# Design review: a helical minibinder for a Cro/Cl family transcriptional regulator

Target, from an Actinomycetota bacterium: MNLAACVNGARRDESVARLRRALAIRAMAANGMSQQAIARELGVSQPAVSQALAASARVSGLDLELVLEAVSPVLKVVAEQRGFSDLAVFGSVARGEAGPESDVDLIVRPPSDAQIADMVSLAQIFSEIVGRHVDVISYGALKEGVDDDIRSEMVRL

Starting binder, 63 residues: MSKRERRKLQHKLNFLVQVFEREVAEAGEPSGATAAALRAFLASKDFDLDPHDEAFLRDRGVI

Backbone model:
């Protein structure tokens, strides 16, 4: 590694952190918090919250690998708050083949009392946070022999 | 319907069958919402059910 690579790595880390902050604020809003309540909880101005939400609206134009790196801890918190665990990505994103219009395919372990509505609700809130269509399946939905490709390619978040 | 779309619907069906089986195990019967969703799903599409799931659903009059 050379010093120029260190500089470029630091610039990328700054981009990820800035995007993660905006996506975490978007997650708070998607969970039903008003901008005033978000501002109060974070100790920032309401215009700062509004600006962060406006910036996050442009996520669909960003590199998807960057977006997913930024949003992964946010999605994990949202999932955990709803009793889900073991969040992973699969499909074209996991294979490094995702294009600008690719869906994001996620797999998750639902709580023991989960219903279909809980899965639908999780996919909906994830889509709102990420800014593009997110499909969510459960580990229990995989069939041995049929879905071995998903098991081999998935990447834990 | 594309192969990818069918596969996604198959996973949704697989999960719904598990919910049905869990509700029967815990409460002795499925919820009305689970049973209705499962019947609607199966009526409109040709999907795979493993033999255990098929037998379970058939014994309960879903298929």
């Amino acid at each position: 590694m050379n010093l120029a690579a260190c500089v470029n790595g630091a610039r990328r880390d700054e981009s990820v952190a800035r995007l993660r902050r905006a996506l975490a604020i978007r997650a708070m809003a998607a969970n039903g918090m008003s901008q005033q309540a978000i501002a109060r909880e974070l100790g920032v101005s309401q215009p700062a919250v509004s600006q962060a939400l406006a910036a996050s609206a442009r996520v669909s134009g960003l590199d998807l690998e960057l977006v997913l790196e930024a949003v992964s801890p946010v999605l994990k918190v949202v999932a955990e708050q709803r009793g889900f665990s073991d969040l992973a990505v699969f499909g074209s994103v996991a294979r490094g083949e995702a294009g600008p219009e690719s869906d994001v395919d996620l797999i998750v372990r639902p709580p023991s009392d989960a219903q279909i509505a809980d899965m639908v609700s999780l996919a909906q809130i994830f889509s709102e946070i990420v800014g593009r269509h997110v499909d969510v399946i459960s580990y229990g939905a995989l069939k041995e022999g049929v879905d071995d490709d998903i098991r081999s390619e998935m990447v834990r978040l | 319907m594309s192969k990818r779309e069918r596969r996604k619907l198959q996973h949704k069906l697989n999960f719904l069958v598990q919910v049905f089986e869990r509700e029967v195990a815990e409460a002795g019967e499925p919820s009305g919402a689970t049973a209705a969703a499962l019947r609607a799903f199966l009526a409109s599409k040709d999907f795979d059910l493993d033999p255990h799931d098929e037998a379970f659903l058939r014994d309960r009059g879903v298929i």

## The site

The target offered a nonpolar patch (P110, I116, M119, I137, A141), exposed backbone at S112 to A114 and at G140 and A141, and acidic groups at D103, D105, D135, D147 and D149. The binder laid its first helix across this surface, while its D50 and D53 paired with the target's K143. Below, every mutation is in the binder, and residues numbered 90 or higher belong to the target.

All structures and binding effects here came from models, and experiments might show otherwise.

## The first helix and the scaffold behind it

Step 1 combined R4->K, H11->W, N14->D and T34->S. R4 had formed salt bridges with D103 and D105, H11 had rested against I137 and A141 and hydrogen-bonded to D147, and N14 had bonded to the A141 backbone. T34 had no lasting contact. The variant was predicted to bind far more weakly and could not be placed reliably. Tryptophan may have been too bulky, and aspartate lacks asparagine's hydrogen-bond donor.

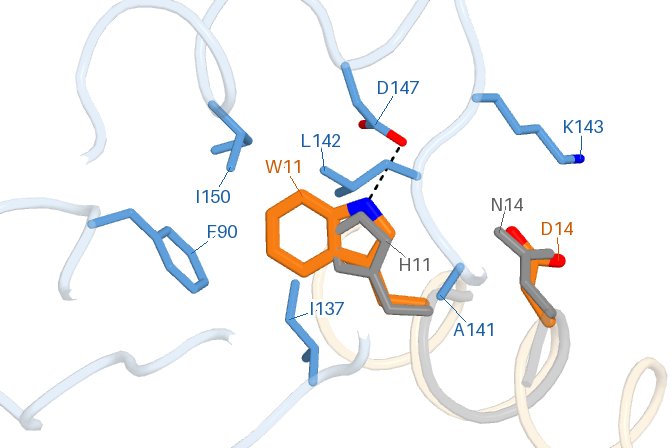
H11->W and N14->D near I137, A141 and D147, with old side chains gray, new ones orange and target residues blue. The close-ups each come from a single predicted structure, whose polar contacts are dashed; the text counts only contacts that most of the models share.

Step 2, D59->A, removed a third-helix charge that had no regular partner on the target. Predicted binding was about the same. Alanine made no contact either, and the starting binder remained the working design.

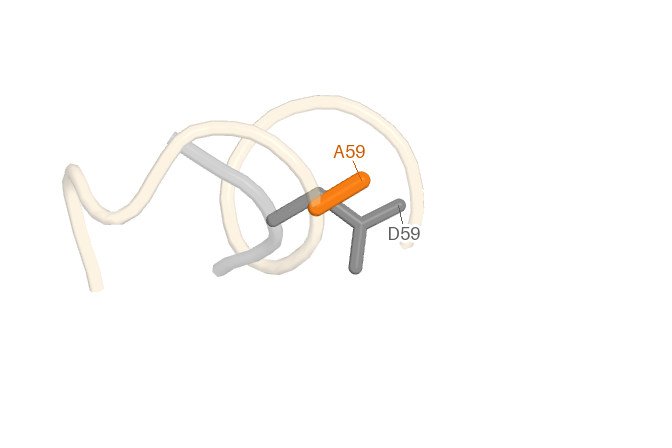
D59->A, with no target residue close enough to draw.

Step 3 made R4->Y, F15->T, Q18->H and D50->Q. F15 had lain among P110, A114, Q115, I116, M119 and S138, and Q18 had bonded to the G140 backbone. R4 and D50 had supplied salt bridges. The model expected much weaker binding and found no dependable pose. Threonine probably could not fill the ring's space, and two charges were gone as well.

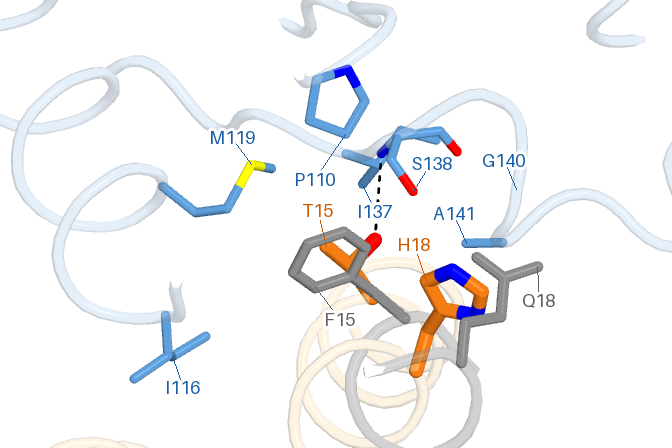
F15->T and Q18->H near P110, M119, S138 and G140.

Step 4 was L38->V, at a second-helix position off the interface. It was predicted to bind more tightly and became the working design. Valine did not reach the target either, so the contacts offered no explanation; a change in the binder's internal packing was one possibility.

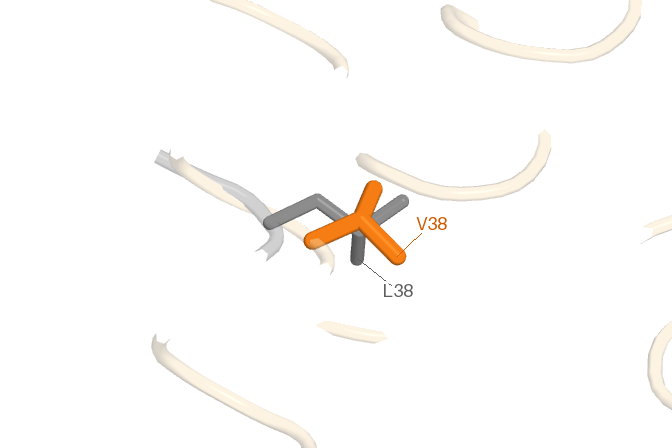
L38->V, with no target residue within drawing range.

Step 5 introduced V17->K, G32->P and A37->E, none replacing a steady contact. Binding was computed to be weaker. E37 met I116, but K17 sat near the similarly charged K143, which lost its contacts with N14 and D50. R7 also lost its bond to the V146 backbone. Repulsion and an acid against a nonpolar side chain may both have contributed.

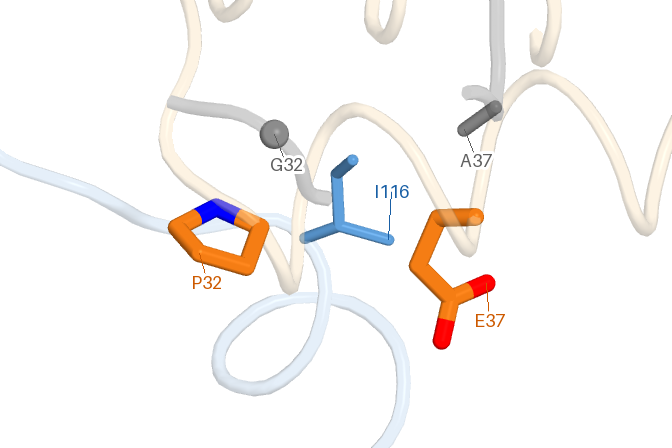
A37->E and G32->P, shown with the target's I116.

## The middle of the helix and the target's loops

Step 6 tried H11->F, N14->Y and E23->T. H11 and N14 had both contacted A141, and E23 had only grazed Q115. The variant was predicted to bind much more weakly, with its placement uncertain. Two aromatic rings a helical turn apart may have crowded the surface at A141.

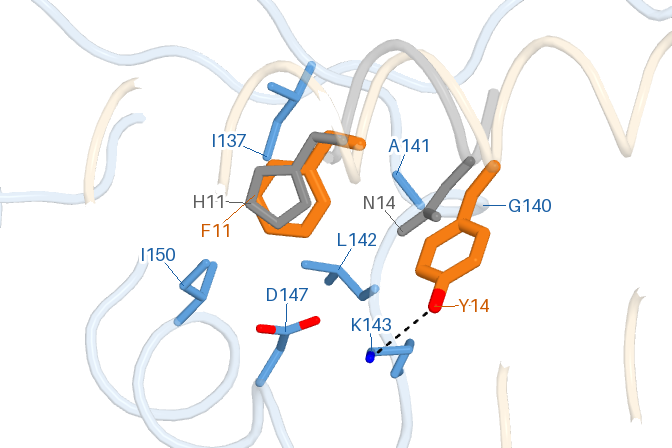
H11->F and N14->Y near I137, A141 and K143.

Step 7 brought R7->K, Q18->Y and V19->W. R7 had engaged D147, D149, I150 and the V146 backbone, Q18 had held G140, and V19 had brushed A114 and Q115. Far weaker binding was predicted. W19 spread from P110 to M119, but the binder shifted: R4 lost both salt bridges and approached R95. K7 kept only V146 and D149, and Y18 lay against G140 and A141 without the hydrogen bond. The added bulk seemed to have displaced the helix.

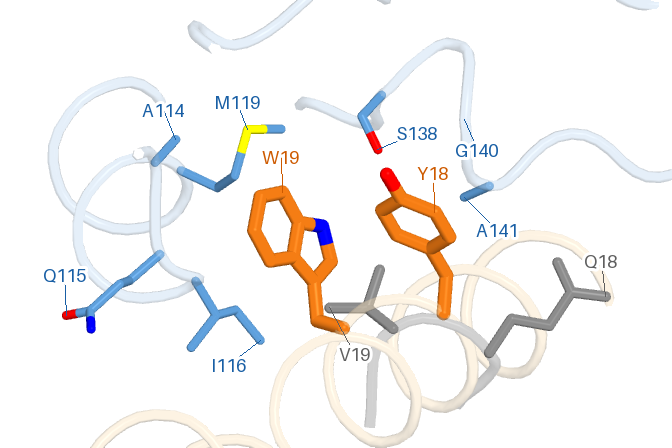
V19->W and Q18->Y near I116, M119 and G140, with the old binder laid onto the new pose.

Step 8 made Q18->H, E23->D and H52->E. Of the old residues, only Q18 had a firm contact, at G140. Predicted binding fell sharply. H18 no longer held the target, D23 still skimmed Q115, and E52 touched nothing steadily. F15 lost P110, while N14 and D50 lost K143. Histidine probably could not reproduce glutamine's reach to the backbone.

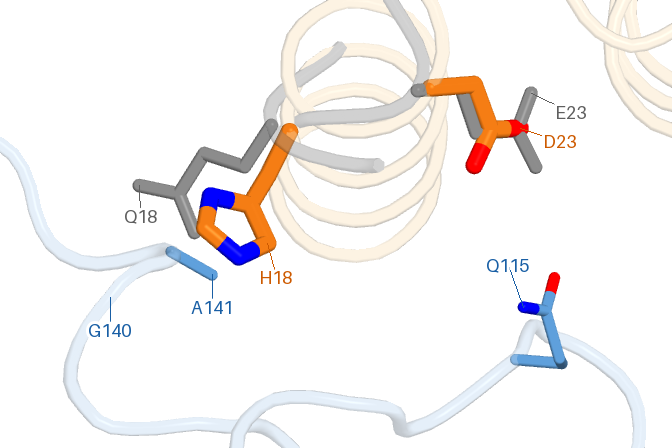
Q18->H and E23->D near Q115, G140 and A141.

Step 9 combined R7->Q, K8->L, L16->I and R22->L. R7 had paired with D147 and D149, and K8 with D103 and D135. L16 had leaned on I116, and R22 had bonded to the S112 and A114 backbone. The variant was expected to bind far more weakly, and no trustworthy pose emerged. Removing three positive charges from a face opposite so many aspartates was the likely cause.

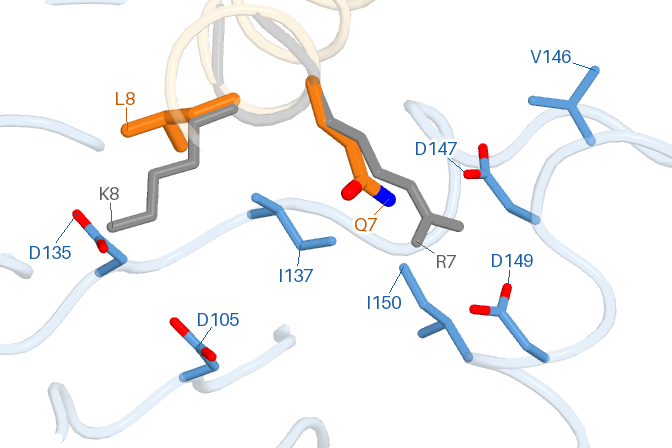
R7->Q and K8->L near D135, D147 and D149, with the variant laid onto the earlier pose.

Step 10 was V19->T alone, where valine had made slight contact with A114 and Q115. This small mutation was predicted to weaken binding greatly. Threonine kept the same light touch and K8 even gained a salt bridge with D105, so the contacts did not account for the loss. A hydroxyl may have been costly in a partly covered position.

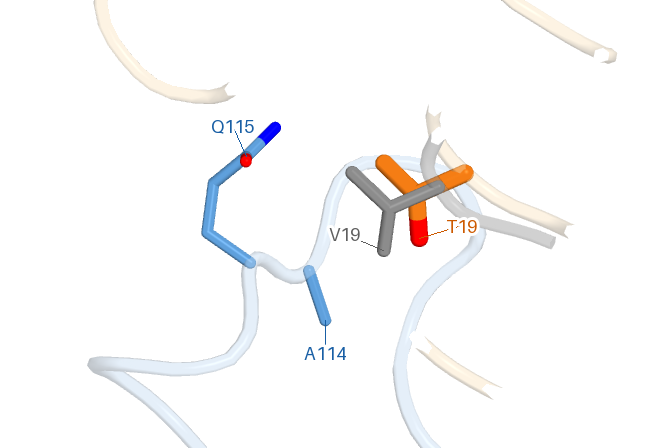
V19->T beside A114 and Q115.

## The aspartates and the nonpolar patch

Step 11 made R7->Y, K8->R, F15->L and V19->S. R7 and K8 had served the acidic clusters, F15 had filled the nonpolar patch, and V19 had sat at its edge. The prediction was for much weaker binding, without a settled pose. R7's lost charge, the smaller residue at 15 and another hydroxyl at 19 were all plausible causes.

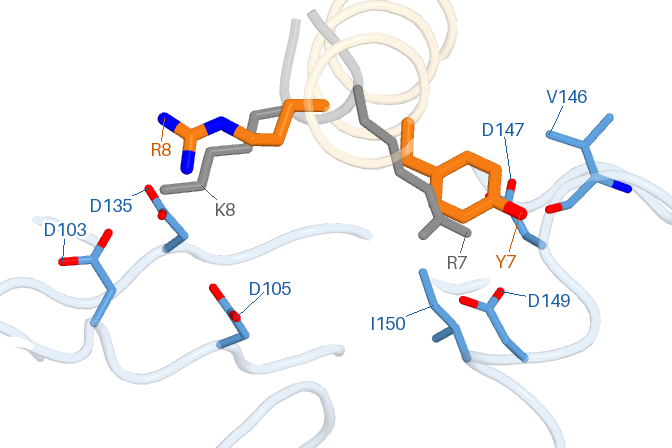
R7->Y and K8->R near D103, D135, D147 and D149, with the variant overlaid on the earlier pose.

Step 12 tried H11->V, K12->F, E23->H and D53->Y. H11 had contacted I137, A141 and D147, and D53 had paired with K143. K12 and E23 had lightly met I116 and Q115, respectively. The variant was computed to bind far more weakly and could not be positioned with confidence. Valine may have been too short at 11, and tyrosine could not replace D53's charge.

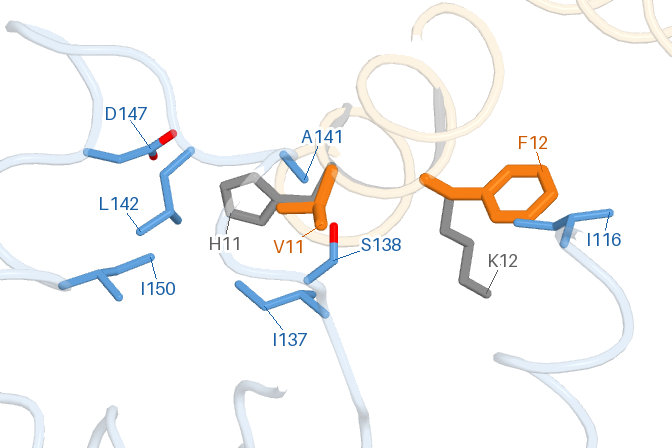
H11->V and K12->F near I116, I137 and D147, with the variant overlaid on the earlier pose.

Step 13 changed three neighbours with N14->Y, F15->M and L16->V. They had touched A141 and K143, the nonpolar patch, and I116, respectively. Modelled binding weakened greatly, and the pose was unresolved. Giving up a backbone hydrogen bond and the aromatic ring together probably undermined the helix's central grip.

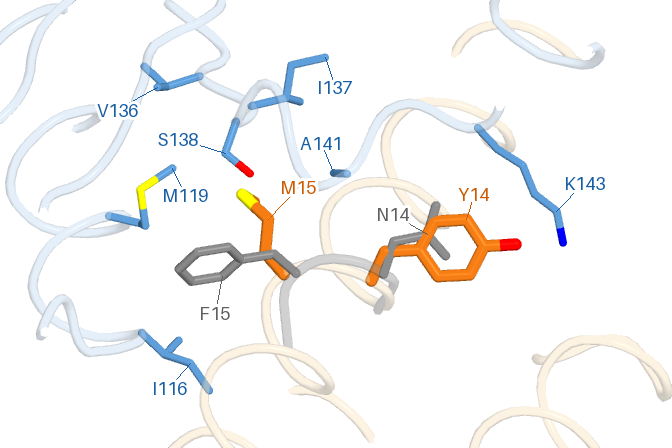
F15->M and N14->Y near M119, S138, A141 and K143.

Step 14 paired F15->M with E23->N and D53->Q, altering the ring in the patch, the light Q115 contact and a K143 salt bridge. It was predicted to bind much more weakly. N23 hydrogen-bonded to Q115 and Q53 to K143. M15 touched M119, I137 and S138 but no longer P110 or A114 to I116, and Q18 lost its G140 bond. A flexible methionine appeared to seat the helix less well than the flat ring.

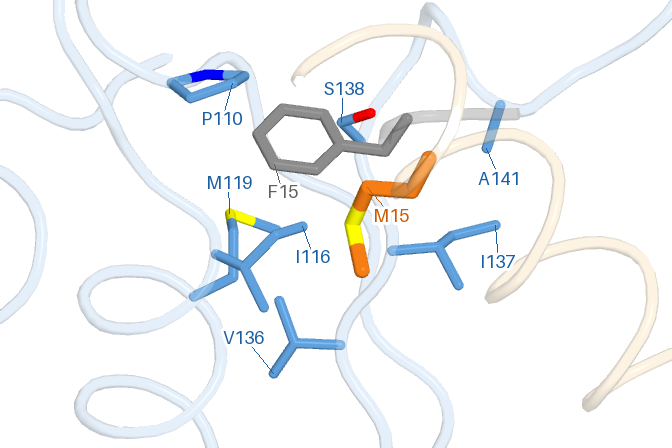
F15->M near P110, M119, I137 and S138.

Step 15 combined H11->L, L16->M, E26->R and D48->P. H11 had bonded to D147 while resting on I137 and A141, L16 had touched I116, and the other two had been off the interface. The variant was predicted to bind more tightly and became the working design.

L11 gave up D147 but added L142 to its nonpolar neighbours. M16 kept I116, which gained V19 and lost F15. K8 and K12 gained salt bridges with D105 and D135, respectively, while R4 lost D103 and N14 lost K143. R26 and P48 stayed clear of the target. Leucine's nonpolar fit may have outweighed the lost hydrogen bond, though no mutation here was tested alone.

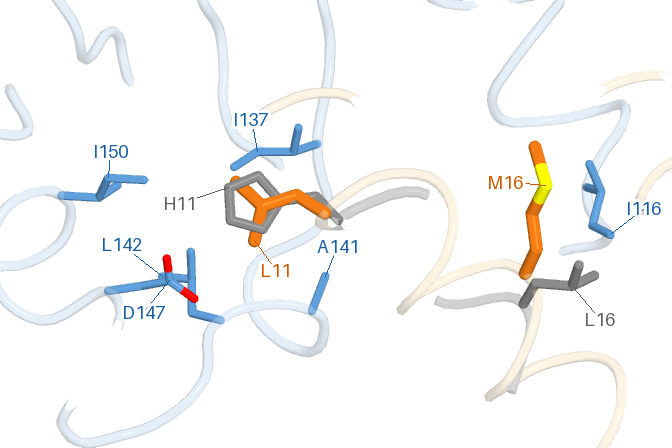
H11->L and L16->M near I116, I137, A141 and L142.

Step 16 made L11->F, N14->L, M16->R and A37->S. L11 had contacted I137, A141 and L142, N14 had held the A141 backbone, and both M16 and A37 had rested against I116. Far weaker binding was expected, and no reliable arrangement was found. Polar groups beside I116, a ring at 11 and the loss of N14's amide could each have hurt.

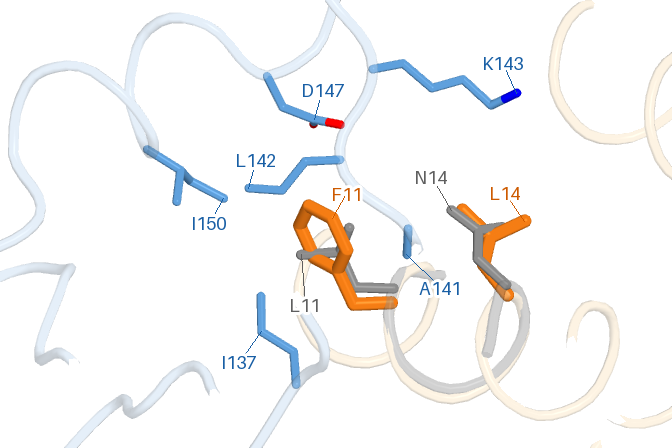
L11->F and N14->L near I137, A141 and L142.

## Position 11 and the binder's outer surface

Step 17, F47->L, altered a loop residue with no persistent target contact. Predicted binding was essentially unchanged. L47 stayed off the target, and D50 regained its K143 salt bridge, suggesting that this pair counted for little. The mutation was not kept.

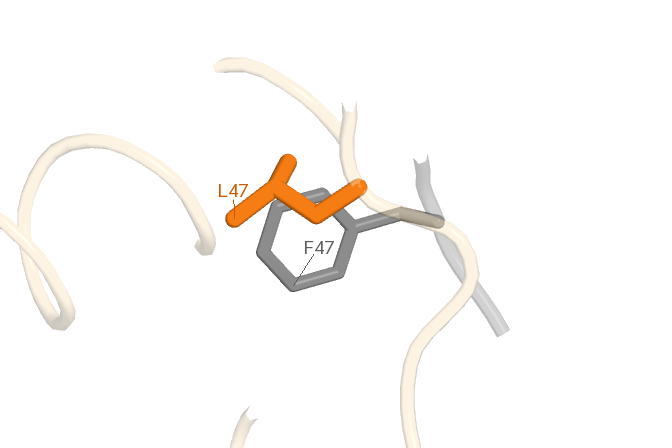
F47->L, with no target residue near enough to show.

Step 18 made the reversion L11->H along with V17->R, D46->G and D50->S. Only L11 had been in steady contact, with I137, A141 and L142. The variant was predicted to bind more weakly. H11 recovered the D147 bond but lost L142, F15 lost S138, and Q18 settled against G140. This was consistent with a preference for leucine, although the other three mutations, which made no contacts, could have contributed.

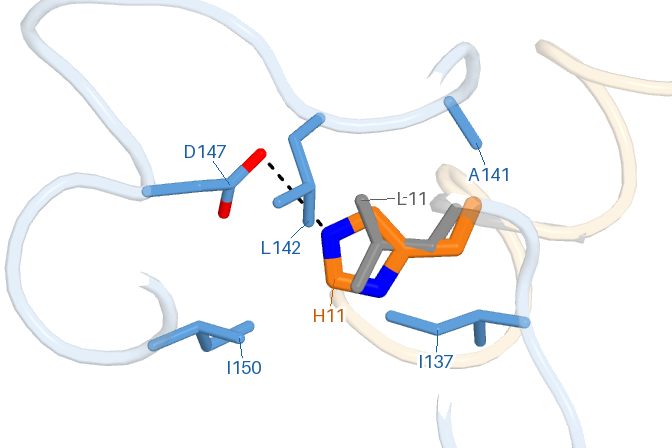
L11->H near I137, A141, L142 and D147.

Step 19 introduced S2->P, F20->V and E54->R, all at positions without regular target contacts. Tighter binding was predicted, and this became the working design. The new residues did not engage the target either, leaving the gain unexplained by contacts. A more positive net charge may have suited the acidic site.

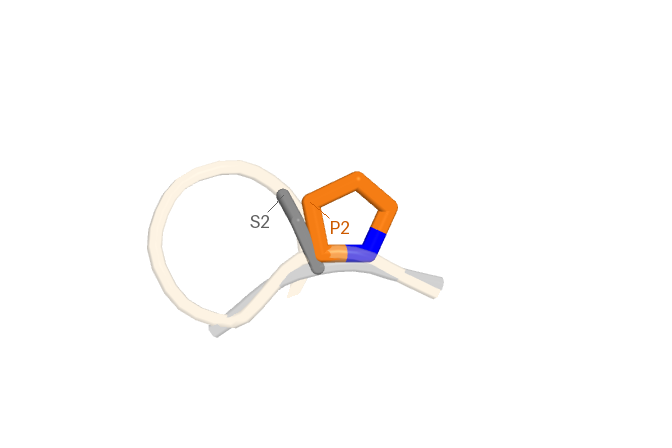
S2->P, with no target residue close enough to draw.

## What the target wants from a binder

The best design came from step 19 and carried S2->P, H11->L, L16->M, F20->V, E26->R, L38->V, D48->P and E54->R. It was predicted to bind far more tightly than the start, with a confidently modelled interface.

Final sequence: MPKRERRKLQLKLNFMVQVVEREVARAGEPSGATAAAVRAFLASKDFPLDPHDRAFLRDRGVI

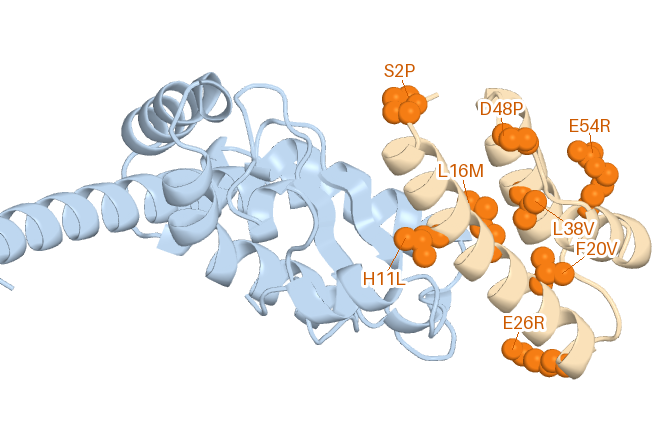
The final complex, with the target pale blue, the binder pale orange and side chains that differ from the start as orange spheres.

The predictions favored one helix with a nonpolar centre: leucine at 11 against I137, A141 and L142, phenylalanine at 15 against P110, M119 and S138, and M16, V19 and A37 around I116. Around that centre, they favored hydrogen-bond donors for the target's backbone: N14 for A141, Q18 for G140, and R22 for S112 and A114. They also favored positive side chains facing the aspartates: R7 for D147 and D149, K8 for D103, D105 and D135, and K12 for D135. R4 was less clearly useful, having ended near the target's R95.

The predictions argued against large aromatics at 11, 14, 18 and 19, replacing F15, stripping the positive charges, and placing polar groups beside I116. Most of that evidence came from combined mutations; only the penalty for threonine at 19 was isolated. Positions away from the interface also mattered, as L38->V showed on its own.